Biochemist: A tyrosine on a strand, offering both its ring and its backbone, marks this site on an AP2/ERF domain-containing protein.

The target sequence is: MSSSSEYRIWELMLHRCENPKDKRYKDYGGRGITVCHQWHDFNSFYADMGARPDGLTLDRIDNDKGYSPENCRWATASEQQLNRRKLKGSKSRFVGVTQRPSGRWSARITVNYKDIYLGDYDTEEAASEAYQKAKKRVLEEFELMRKQRGL

The starting minibinder, 92 residues long, is: DRRDELIIAVIIIASLMENFPSPDELAAFEKQFNDNTKYLRMERRGDDLYIRFVGTDRYLIYSPATDKKYYEENGVRREVSREEFFRILLAQ

Predicted structure:
């Protein structure tokens, strides 16, 4: 799977929301459609969205809201319905958090196309905190890497 | 990419230090660590967690009972801070 397609989609999202010269701006940025703060960094976008399945597009669940992890998916309508059922089975509204049969809460984060297990926790909130700490660390390390390479 | 693999290693180890897992969960951490890098190998020795630099006699060591961290080279061990632990890890 090509990482360039996710980066290209991310770039186009920013342009249509934030560049008044973009031909799609009227329908996006000009309507007040925004990109959440953290998604101005590609690595944060990719951590939330994961690899794009072939043939799927970035889609907003609510067309009146902006781009954010809570409002975006890779899907056609049919695949969204399937994915929604899988998420209902997890019993969690937090990104990267699922419930084990034991009742404990598992946290995971995607880094560089790999799904990384962060541990099991006694509460949903603790698992979500573990996810958020890992995400912060990932973003900090990628930023340091970019500075060292002049990116 | 080597840097990307080291970042994954950092995330796994930091997670372990912040919420040290049960023996069954630790096995999953160990497996995923060893599956996600070719430069480092995680192994348990007694109650401690050893991170070996592959092809060397250099180790980073975490003792969960005391929350102490060490660096060992050629059998000579010194205690290190959390910051120095990760600095040594990432310098590869």
């Amino acid at each position: 799977m090509s990482s360039s397609s996710e980066y290209r989609i991310w770039e186009l999202m920013l342009h249509r929301c934030e560049n008044p010269k973009d031909k799609r701006y009227k329908d996006y940025g000009g309507r007040g459609i925004t990109v959440c703060h953290q998604w101005h960094d590609f690595n944060s976008f990719y951590a939330d969205m994961g690899a794009r399945p072939d043939g799927l597009t970035l889609d907003r669940i609510d067309n009146d809201k902006g781009y954010s992890p809570e409002n975006c998916r890779w899907a056609t309508a049919s695949e969204q319905q399937l994915n929604r059922r899988k998420l209902k089975g997890s019993k969690s509204r937090f990104v990267g958090v699922t419930q084990r049969p034991s009742g404990r809460w598992s946290a995971r984060i995607t880094v560089n196309y790999k799904d990384i297990y962060l541990g099991d926790y006694d509460t949903e909130e603790a698992a979500s905190e573990a996810y958020q700490k890992a995400k912060k660390r990932v973003l900090e390390e990628f930023e340091l890497m970019r500075k060292q390479r002049g990116l | 990419d080597r840097r990307d693999e080291l970042i994954i290693a950092v995330i796994i180890i930091a997670s372990l230090m912040e919420n040290f897992p049960s023996p069954d969960e630790l096995a999953a951490f160990e497996k995923q660590f060893n599956d996600n890098t070719k430069y480092l190998r995680m192994e348990r020795r007694g109650d401690d967690l050893y991170i070996r630099f592959v092809g060397t006699d250099r180790y980073l060591i975490y003792s969960p009972a005391t929350d102490k961290k060490y660096y060992e080279e050629n059998g000579v061990r010194r205690e290190v801070s959390r910051e120095e632990f990760f600095r040594i890890l990432l310098a590869q």

How do they meet?

Structural biologist: The binder's first helix lies across target strand and helix residues, while its second meets that tyrosine, Tyr117. Every structure and binding effect we discuss is inferred by computation, and none is measured.

Biochemist: The first design is Ser15Ala + Leu90Met. Ser15, in helix 1, rests against target Leu118, and Leu90, in helix 3, grazes target Glu141. What happens?

Structural biologist: The pair is predicted to boost binding and becomes the working design. Both new residues keep the same contacts, which leaves the gain unexplained, though alanine may suit a nonpolar leucine better than serine does.

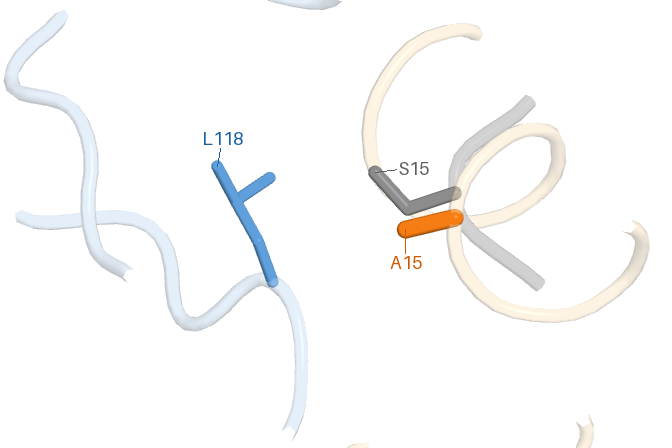
Ser15Ala beside target Leu118, with the old side chain gray, the new one orange and the target blue. Here and below, any dashes link polar atoms that lie close in one sampled model; a bond that most other predictions lack is treated as absent in the text.

Biochemist: What about Glu18Leu + Glu25Asp + Phe29Leu? Glu18 forms a salt bridge with target Lys133. In helix 2, Glu25 pairs with target Arg104 beside Asp120, and Phe29 covers target Tyr117, Leu118 and Gly119.

Structural biologist: That ranks worse. Leu18 trades the salt bridge for target Glu129 and Ala130, Asp25 keeps its charge interactions but loses packing, and Leu29 misses target Gly119. Thinner coverage of the strand may contribute.

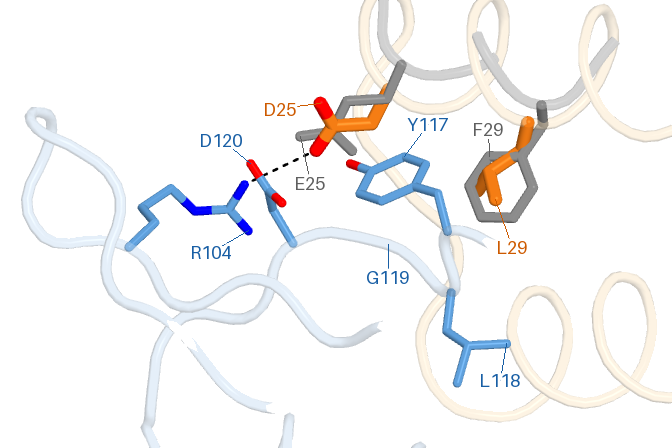
Phe29Leu and Glu25Asp with target Arg104 and Tyr117 through Asp120.

Biochemist: Take Glu25Arg + Gln32Glu + Phe86Leu. Glu25 pairs with target Arg104, Gln32 in helix 2 lies against target Ile116 and hydrogen-bonds to the Tyr117 backbone, and Phe86 in helix 3 brushes target Arg137.

Structural biologist: It is predicted to be severely damaging, and the binder cannot be placed reliably. Arginine could repel target Arg104, and glutamate lacks glutamine's hydrogen-bond donor, but both explanations are conjecture.

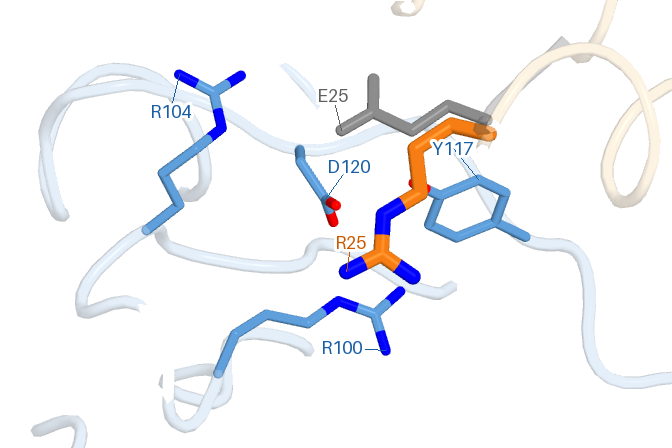
Glu25Arg with target Arg100, Arg104, Tyr117 and Asp120.

Biochemist: And Glu18Val + Phe29Ala + Phe86Leu, where the old residues meet target Lys133, the Tyr117 strand and, faintly, Arg137?

Structural biologist: It is far inferior by the score, with no dependable binding arrangement. Removing a salt bridge and most of a strand-covering side chain together may cost too much.

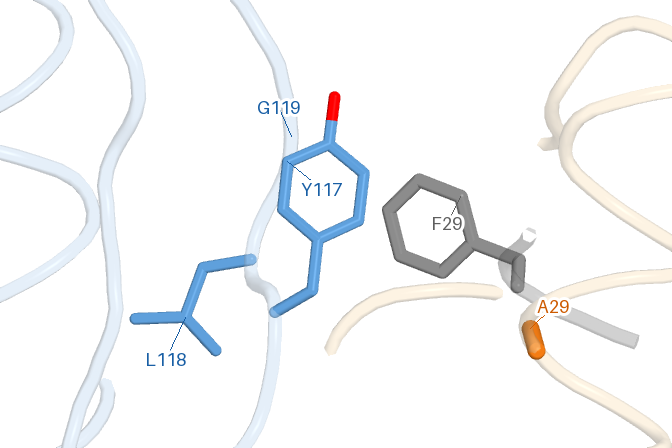
Phe29Ala with target Tyr117, Leu118 and Gly119.

Biochemist: How does Ile7Arg + Glu18Gly + Glu25Asp fare? Ile7, in helix 1, leans on target Glu141, and the glutamates pair with target Lys133 and Arg104.

Structural biologist: It is predicted to diminish binding sharply. Arg7 and Asp25 keep those partners, but Gly18 has none. Binder Arg3 also loses its salt bridge to target Glu141, and binder Asn19 its hydrogen bond to the target Asp120 backbone. Glycine may loosen the helix as well.

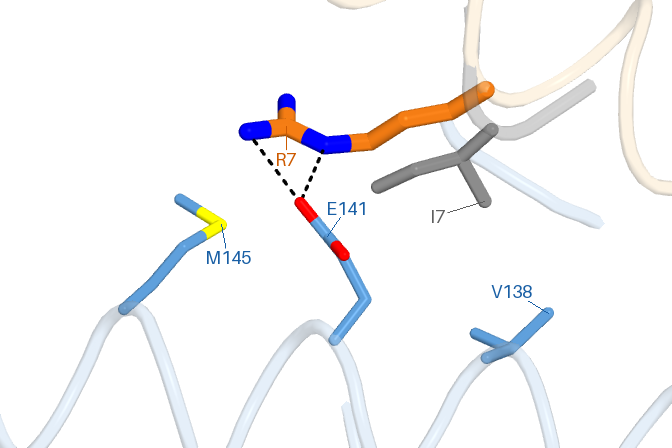
Ile7Arg with target Val138, Glu141 and Met145.

Biochemist: Arg3Phe + Ile7Lys + Glu25Tyr changes two helix 1 neighbors of target Glu141, plus the partner of target Arg104. What follows?

Structural biologist: The combination is predicted to be deleterious. The binder shifts, bringing Phe3 against target Phe142, Met145 and Arg146, Lys7 against target Phe142, and Tyr25 against target Tyr117 and Asp120. The new packing apparently fails to repay two lost salt bridges.

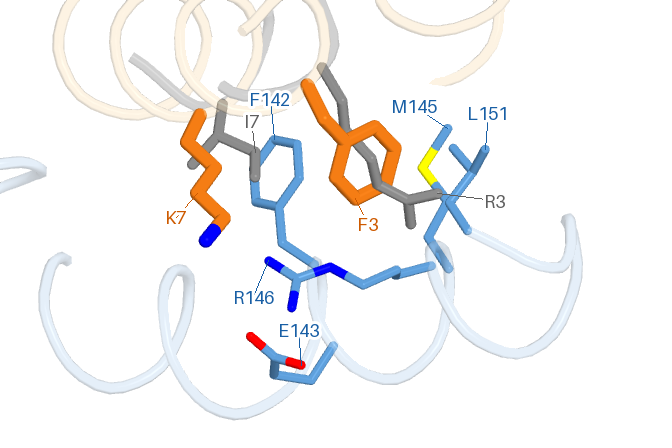
Arg3Phe and Ile7Lys near target Phe142, Met145 and Arg146, with the old binder laid onto the new pose.

Biochemist: Consider Ile7Leu + Glu25Leu + Phe29Gln, at positions facing target Glu141, Arg104 and the Tyr117 strand, respectively.

Structural biologist: This design ranks far worse. Leu7 adds target Val111 and Val138, and Gln29 hydrogen-bonds to the target Leu118 backbone. However, Leu25 cannot form a salt bridge and binder Arg3 loses its own, which may outweigh those additions.

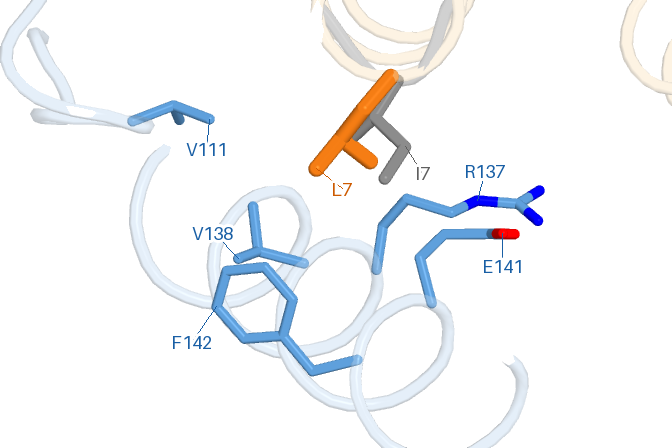
Ile7Leu with target Val111, Val138, Glu141 and Phe142.

Biochemist: What of Glu25Ala + Phe29His + Met90Asn? The old residues engage target Arg104, cover the strand and skim target Glu141.

Structural biologist: It is inferior by the score. Ala25 and Asn90 make no persistent target contact, while His29 keeps target Tyr117 and Leu118 but misses Gly119. The missing salt bridge is one plausible cause.

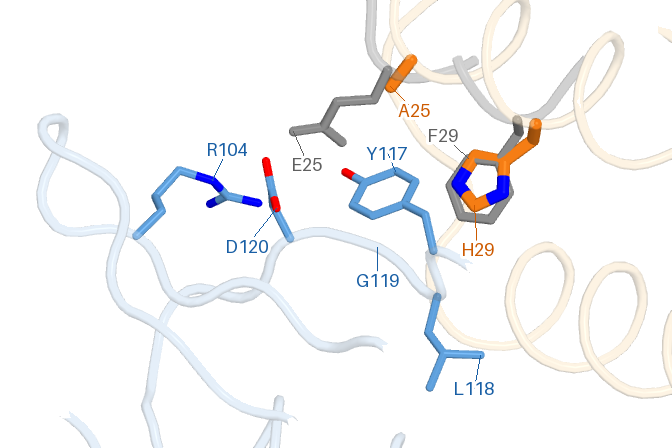
Phe29His and Glu25Ala with target Arg104 and Tyr117 through Asp120.

Biochemist: In Ala15Ser + Gln32Ser, the alanine sits on target Leu118, and the glutamine meets target Ile116 and the Tyr117 backbone. How do two serines compare?

Structural biologist: They are predicted to be strongly deleterious. Each only grazes its neighbors, and the backbone hydrogen bond disappears, although binder Asn36 now meets target Ile116. Serine is probably too short to replace glutamine here, but the reversion at 15 may matter too.

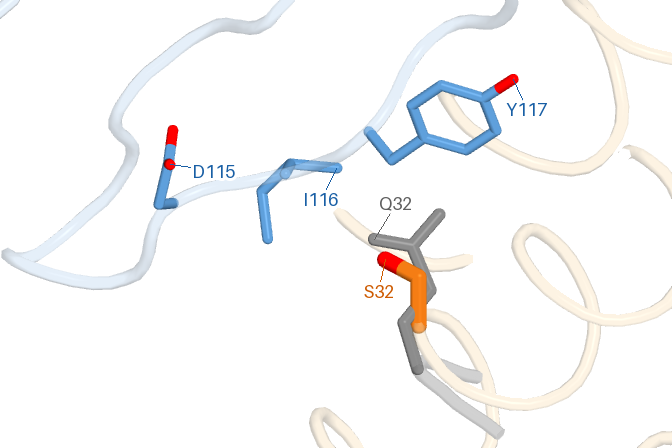
Gln32Ser with target Asp115, Ile116 and Tyr117.

Biochemist: And Ala15Glu + Phe86Tyr, changing the contact with target Leu118 and the light touch on target Arg137?

Structural biologist: That ranks far worse. Glu15 hydrogen-bonds to target Tyr121, while Tyr86 has no lasting partner. Despite some new packing elsewhere, binder Asn19 loses target Asp120 and Tyr121, and binder Arg3 loses its salt bridge. A larger, charged residue beside target Leu118 may disturb the fit.

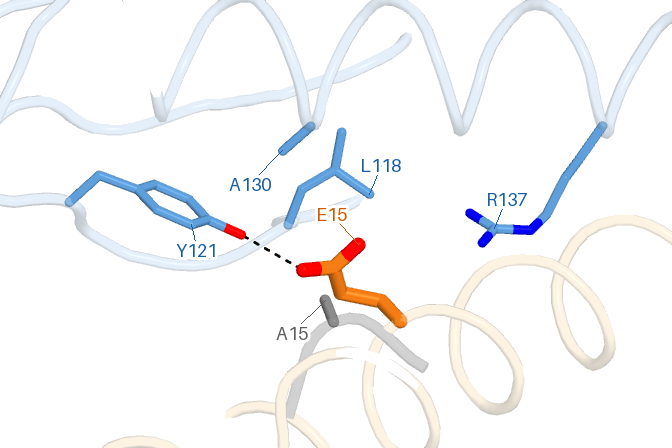
Ala15Glu with target Leu118, Tyr121, Ala130 and Arg137.

Biochemist: How about Ile11Phe + Ile12Trp + Phe29Leu? These helix 1 isoleucines touch target Val138 and Ile116, and Phe29 lies along the strand.

Structural biologist: The mutations are predicted to diminish binding greatly, and no trustworthy placement emerges. There are no new contacts to interpret, but two bulky aromatics might overcrowd the helix face.

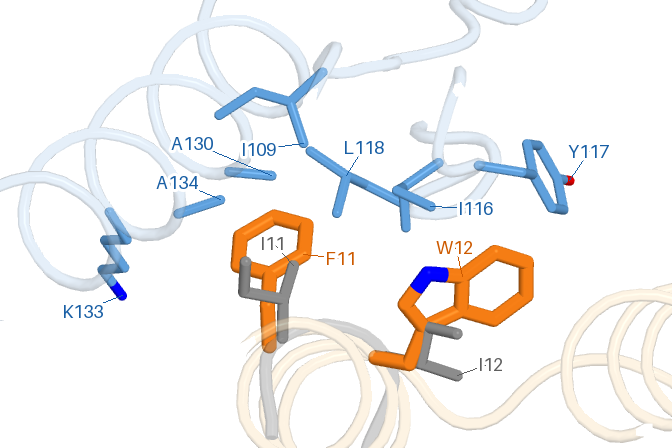
Ile11Phe and Ile12Trp near target Ile109, Ile116, Leu118 and Ala134, with the variant laid onto the earlier pose.

Biochemist: Val10Thr + Met90Leu alters a helix 1 contact with target Arg137 and the marginal one with target Glu141. Does it matter?

Structural biologist: It is predicted to be neutral, so the working design stays. Both contacts persist. Since leucine returns at 90 without evident cost, Ala15 looks the likelier source of the earlier gain, though neither mutation appears alone.

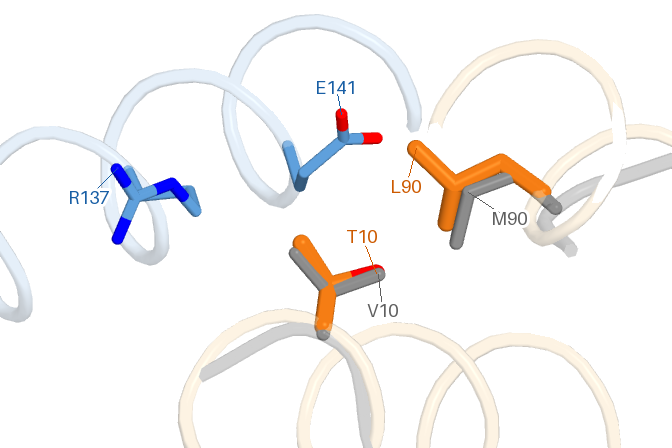
Val10Thr and Met90Leu with target Arg137 and Glu141.

Biochemist: Then Phe29Tyr + Asp67Gly? Phe29 covers target Tyr117 through Gly119, while Asp67, in binder strand 4, has no regular target partner.

Structural biologist: The pair ranks worse. Tyr29 keeps the packing and adds hydrogen bonds to the target Leu118 and Gly119 backbone, and Gly67 remains uninvolved, so the contacts do not explain it. Glycine might destabilize the binder's own strand.

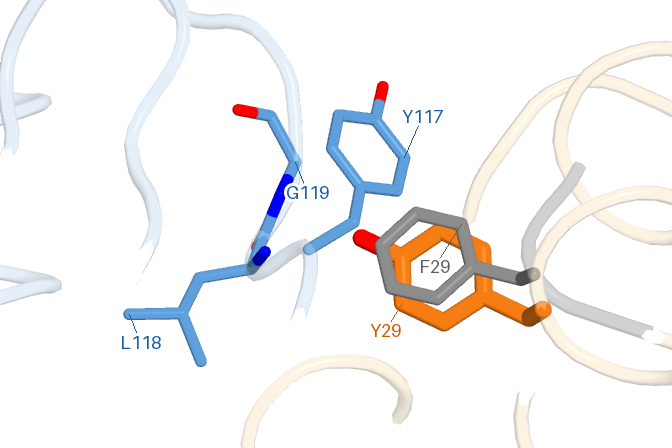
Phe29Tyr with target Tyr117, Leu118 and Gly119.

Biochemist: What does Asp4Ser + Asn19Ile do? Asp4, in helix 1, hydrogen-bonds to target Asn112. Asn19, in a loop, bonds to the target Asp120 backbone and touches Tyr121.

Structural biologist: It is predicted to be tolerated, without gain, and is not kept. Ser4 preserves its hydrogen bond, while Ile19 retains only target Tyr121, suggesting that the backbone bond is dispensable.

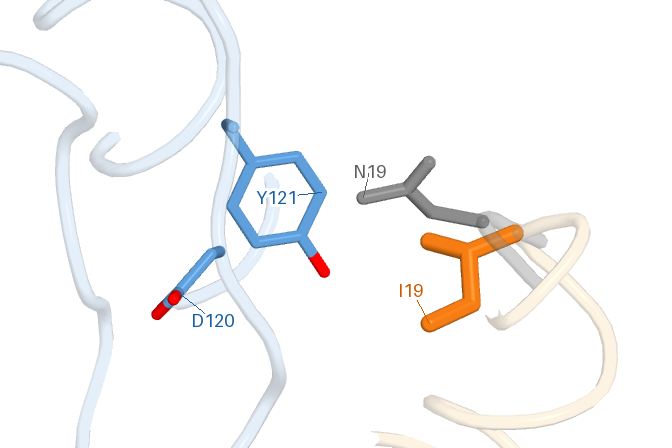
Asn19Ile with target Asp120 and Tyr121.

Biochemist: And Asp4Gln + Val10Phe, at the contacts with target Asn112 and Arg137?

Structural biologist: This is predicted to be advantageous and becomes the working design. Both positions keep their partners. Binder Ile11 gains target Ile116, Ala134 and Arg137, and binder Arg82 is no longer close to that like-charged arginine. Closer packing and less repulsion may explain it, though neither mutation can take sole credit.

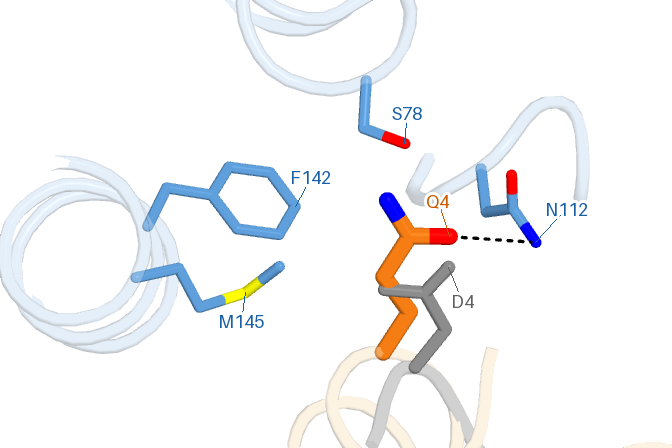
Asp4Gln with target Ser78, Asn112, Phe142 and Met145.

Biochemist: On that background, what about Glu18Asp + Phe29Gln, at the salt bridge to target Lys133 and the ring over the strand?

Structural biologist: It ranks about the same and is not carried forward. Asp18 scarcely reaches target Lys133, while Gln29 touches target Tyr117 and bonds to the Leu118 backbone. That bond may compensate for the ring, so the earlier loss with Gln29 may reflect its companion mutations or background.

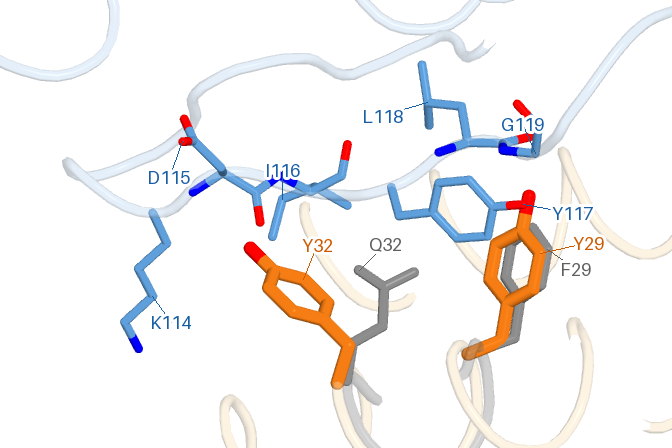
Phe29Tyr and Gln32Tyr with target Lys114 through Gly119, with the variant laid onto the earlier pose.

Biochemist: Also from that working design, and just ahead of that pair in order, comes Phe29Tyr + Gln32Tyr, changing the ring over the strand and the bond to the target Tyr117 backbone. How does it fare?

Structural biologist: It is predicted to be highly damaging, and the binder has no reliable placement. Tyrosine at 32 may be too bulky to preserve the backbone bond, although Tyr29 could contribute.

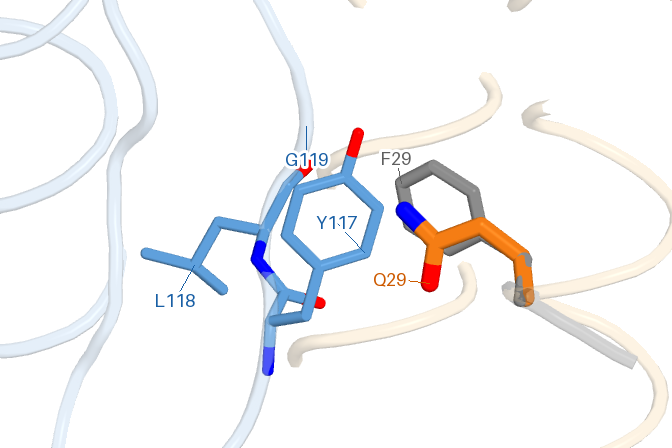
Phe29Gln with target Tyr117, Leu118 and Gly119.

Biochemist: How does Phe10Ser + Glu18Ile + Pro21Arg compare? Phe10 rests on target Arg137, Glu18 pairs with target Lys133, and Pro21, in a loop, has no consistent target contact.

Structural biologist: It is predicted to be beneficial and becomes the working design. Ser10 only skims target Arg137, Ile18 meets target Ala130, and Arg21 lies against target Tyr121, hydrogen-bonding to it and to the Asp120 backbone. Binder Glu25 gains bonds to target Tyr117 and the Asp120 backbone. This network may outweigh the loss of binder Asn19's backbone bond and the return of binder Arg82 near target Arg137.

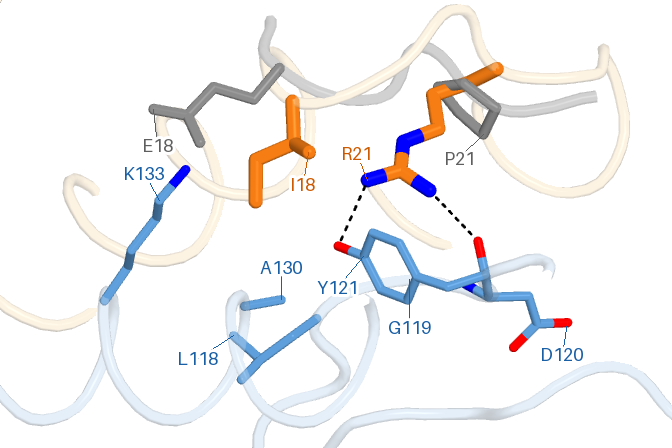
Pro21Arg and Glu18Ile with target Asp120, Tyr121, Ala130 and Lys133.

Biochemist: Which design is best overall?

Structural biologist: That one, carrying Asp4Gln + Val10Ser + Ser15Ala + Glu18Ile + Pro21Arg + Leu90Met. It ranks far better than the start, and its predicted interface is confident.

Its sequence is: DRRQELIIASIIIAALMINFRSPDELAAFEKQFNDNTKYLRMERRGDDLYIRFVGTDRYLIYSPATDKKYYEENGVRREVSREEFFRILMAQ

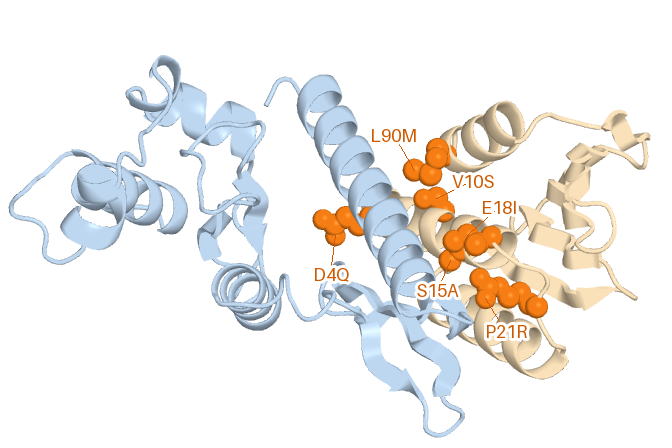
The final complex, with the target pale blue, the binder pale orange and side chains that differ from the start as orange spheres.

Biochemist: So what does this target want from a binder?

Structural biologist: The predictions favor an aliphatic face on helix 1, with isoleucines at 7, 8, 11 and 12 covering target Val111, Ile116, Val138 and Phe142, and a small alanine at 15 against target Leu118. Around it they favor Arg3 paired with target Glu141, a hydrogen-bonding residue at 4 for target Asn112, and Ile18 together with Arg21 for target Ala130, Asp120 and Tyr121.

Along the target's Tyr117 strand, they favor binder Glu25 and Gln32, with phenylalanine at 29 or, in one setting, glutamine. Binder positions 10 and 90 are more permissive. The designs to avoid are those that replace Glu25 or Gln32, put charge at 7 or 15, or place large aromatics at 11 and 12, bearing in mind that each warning comes from mutations made in combination.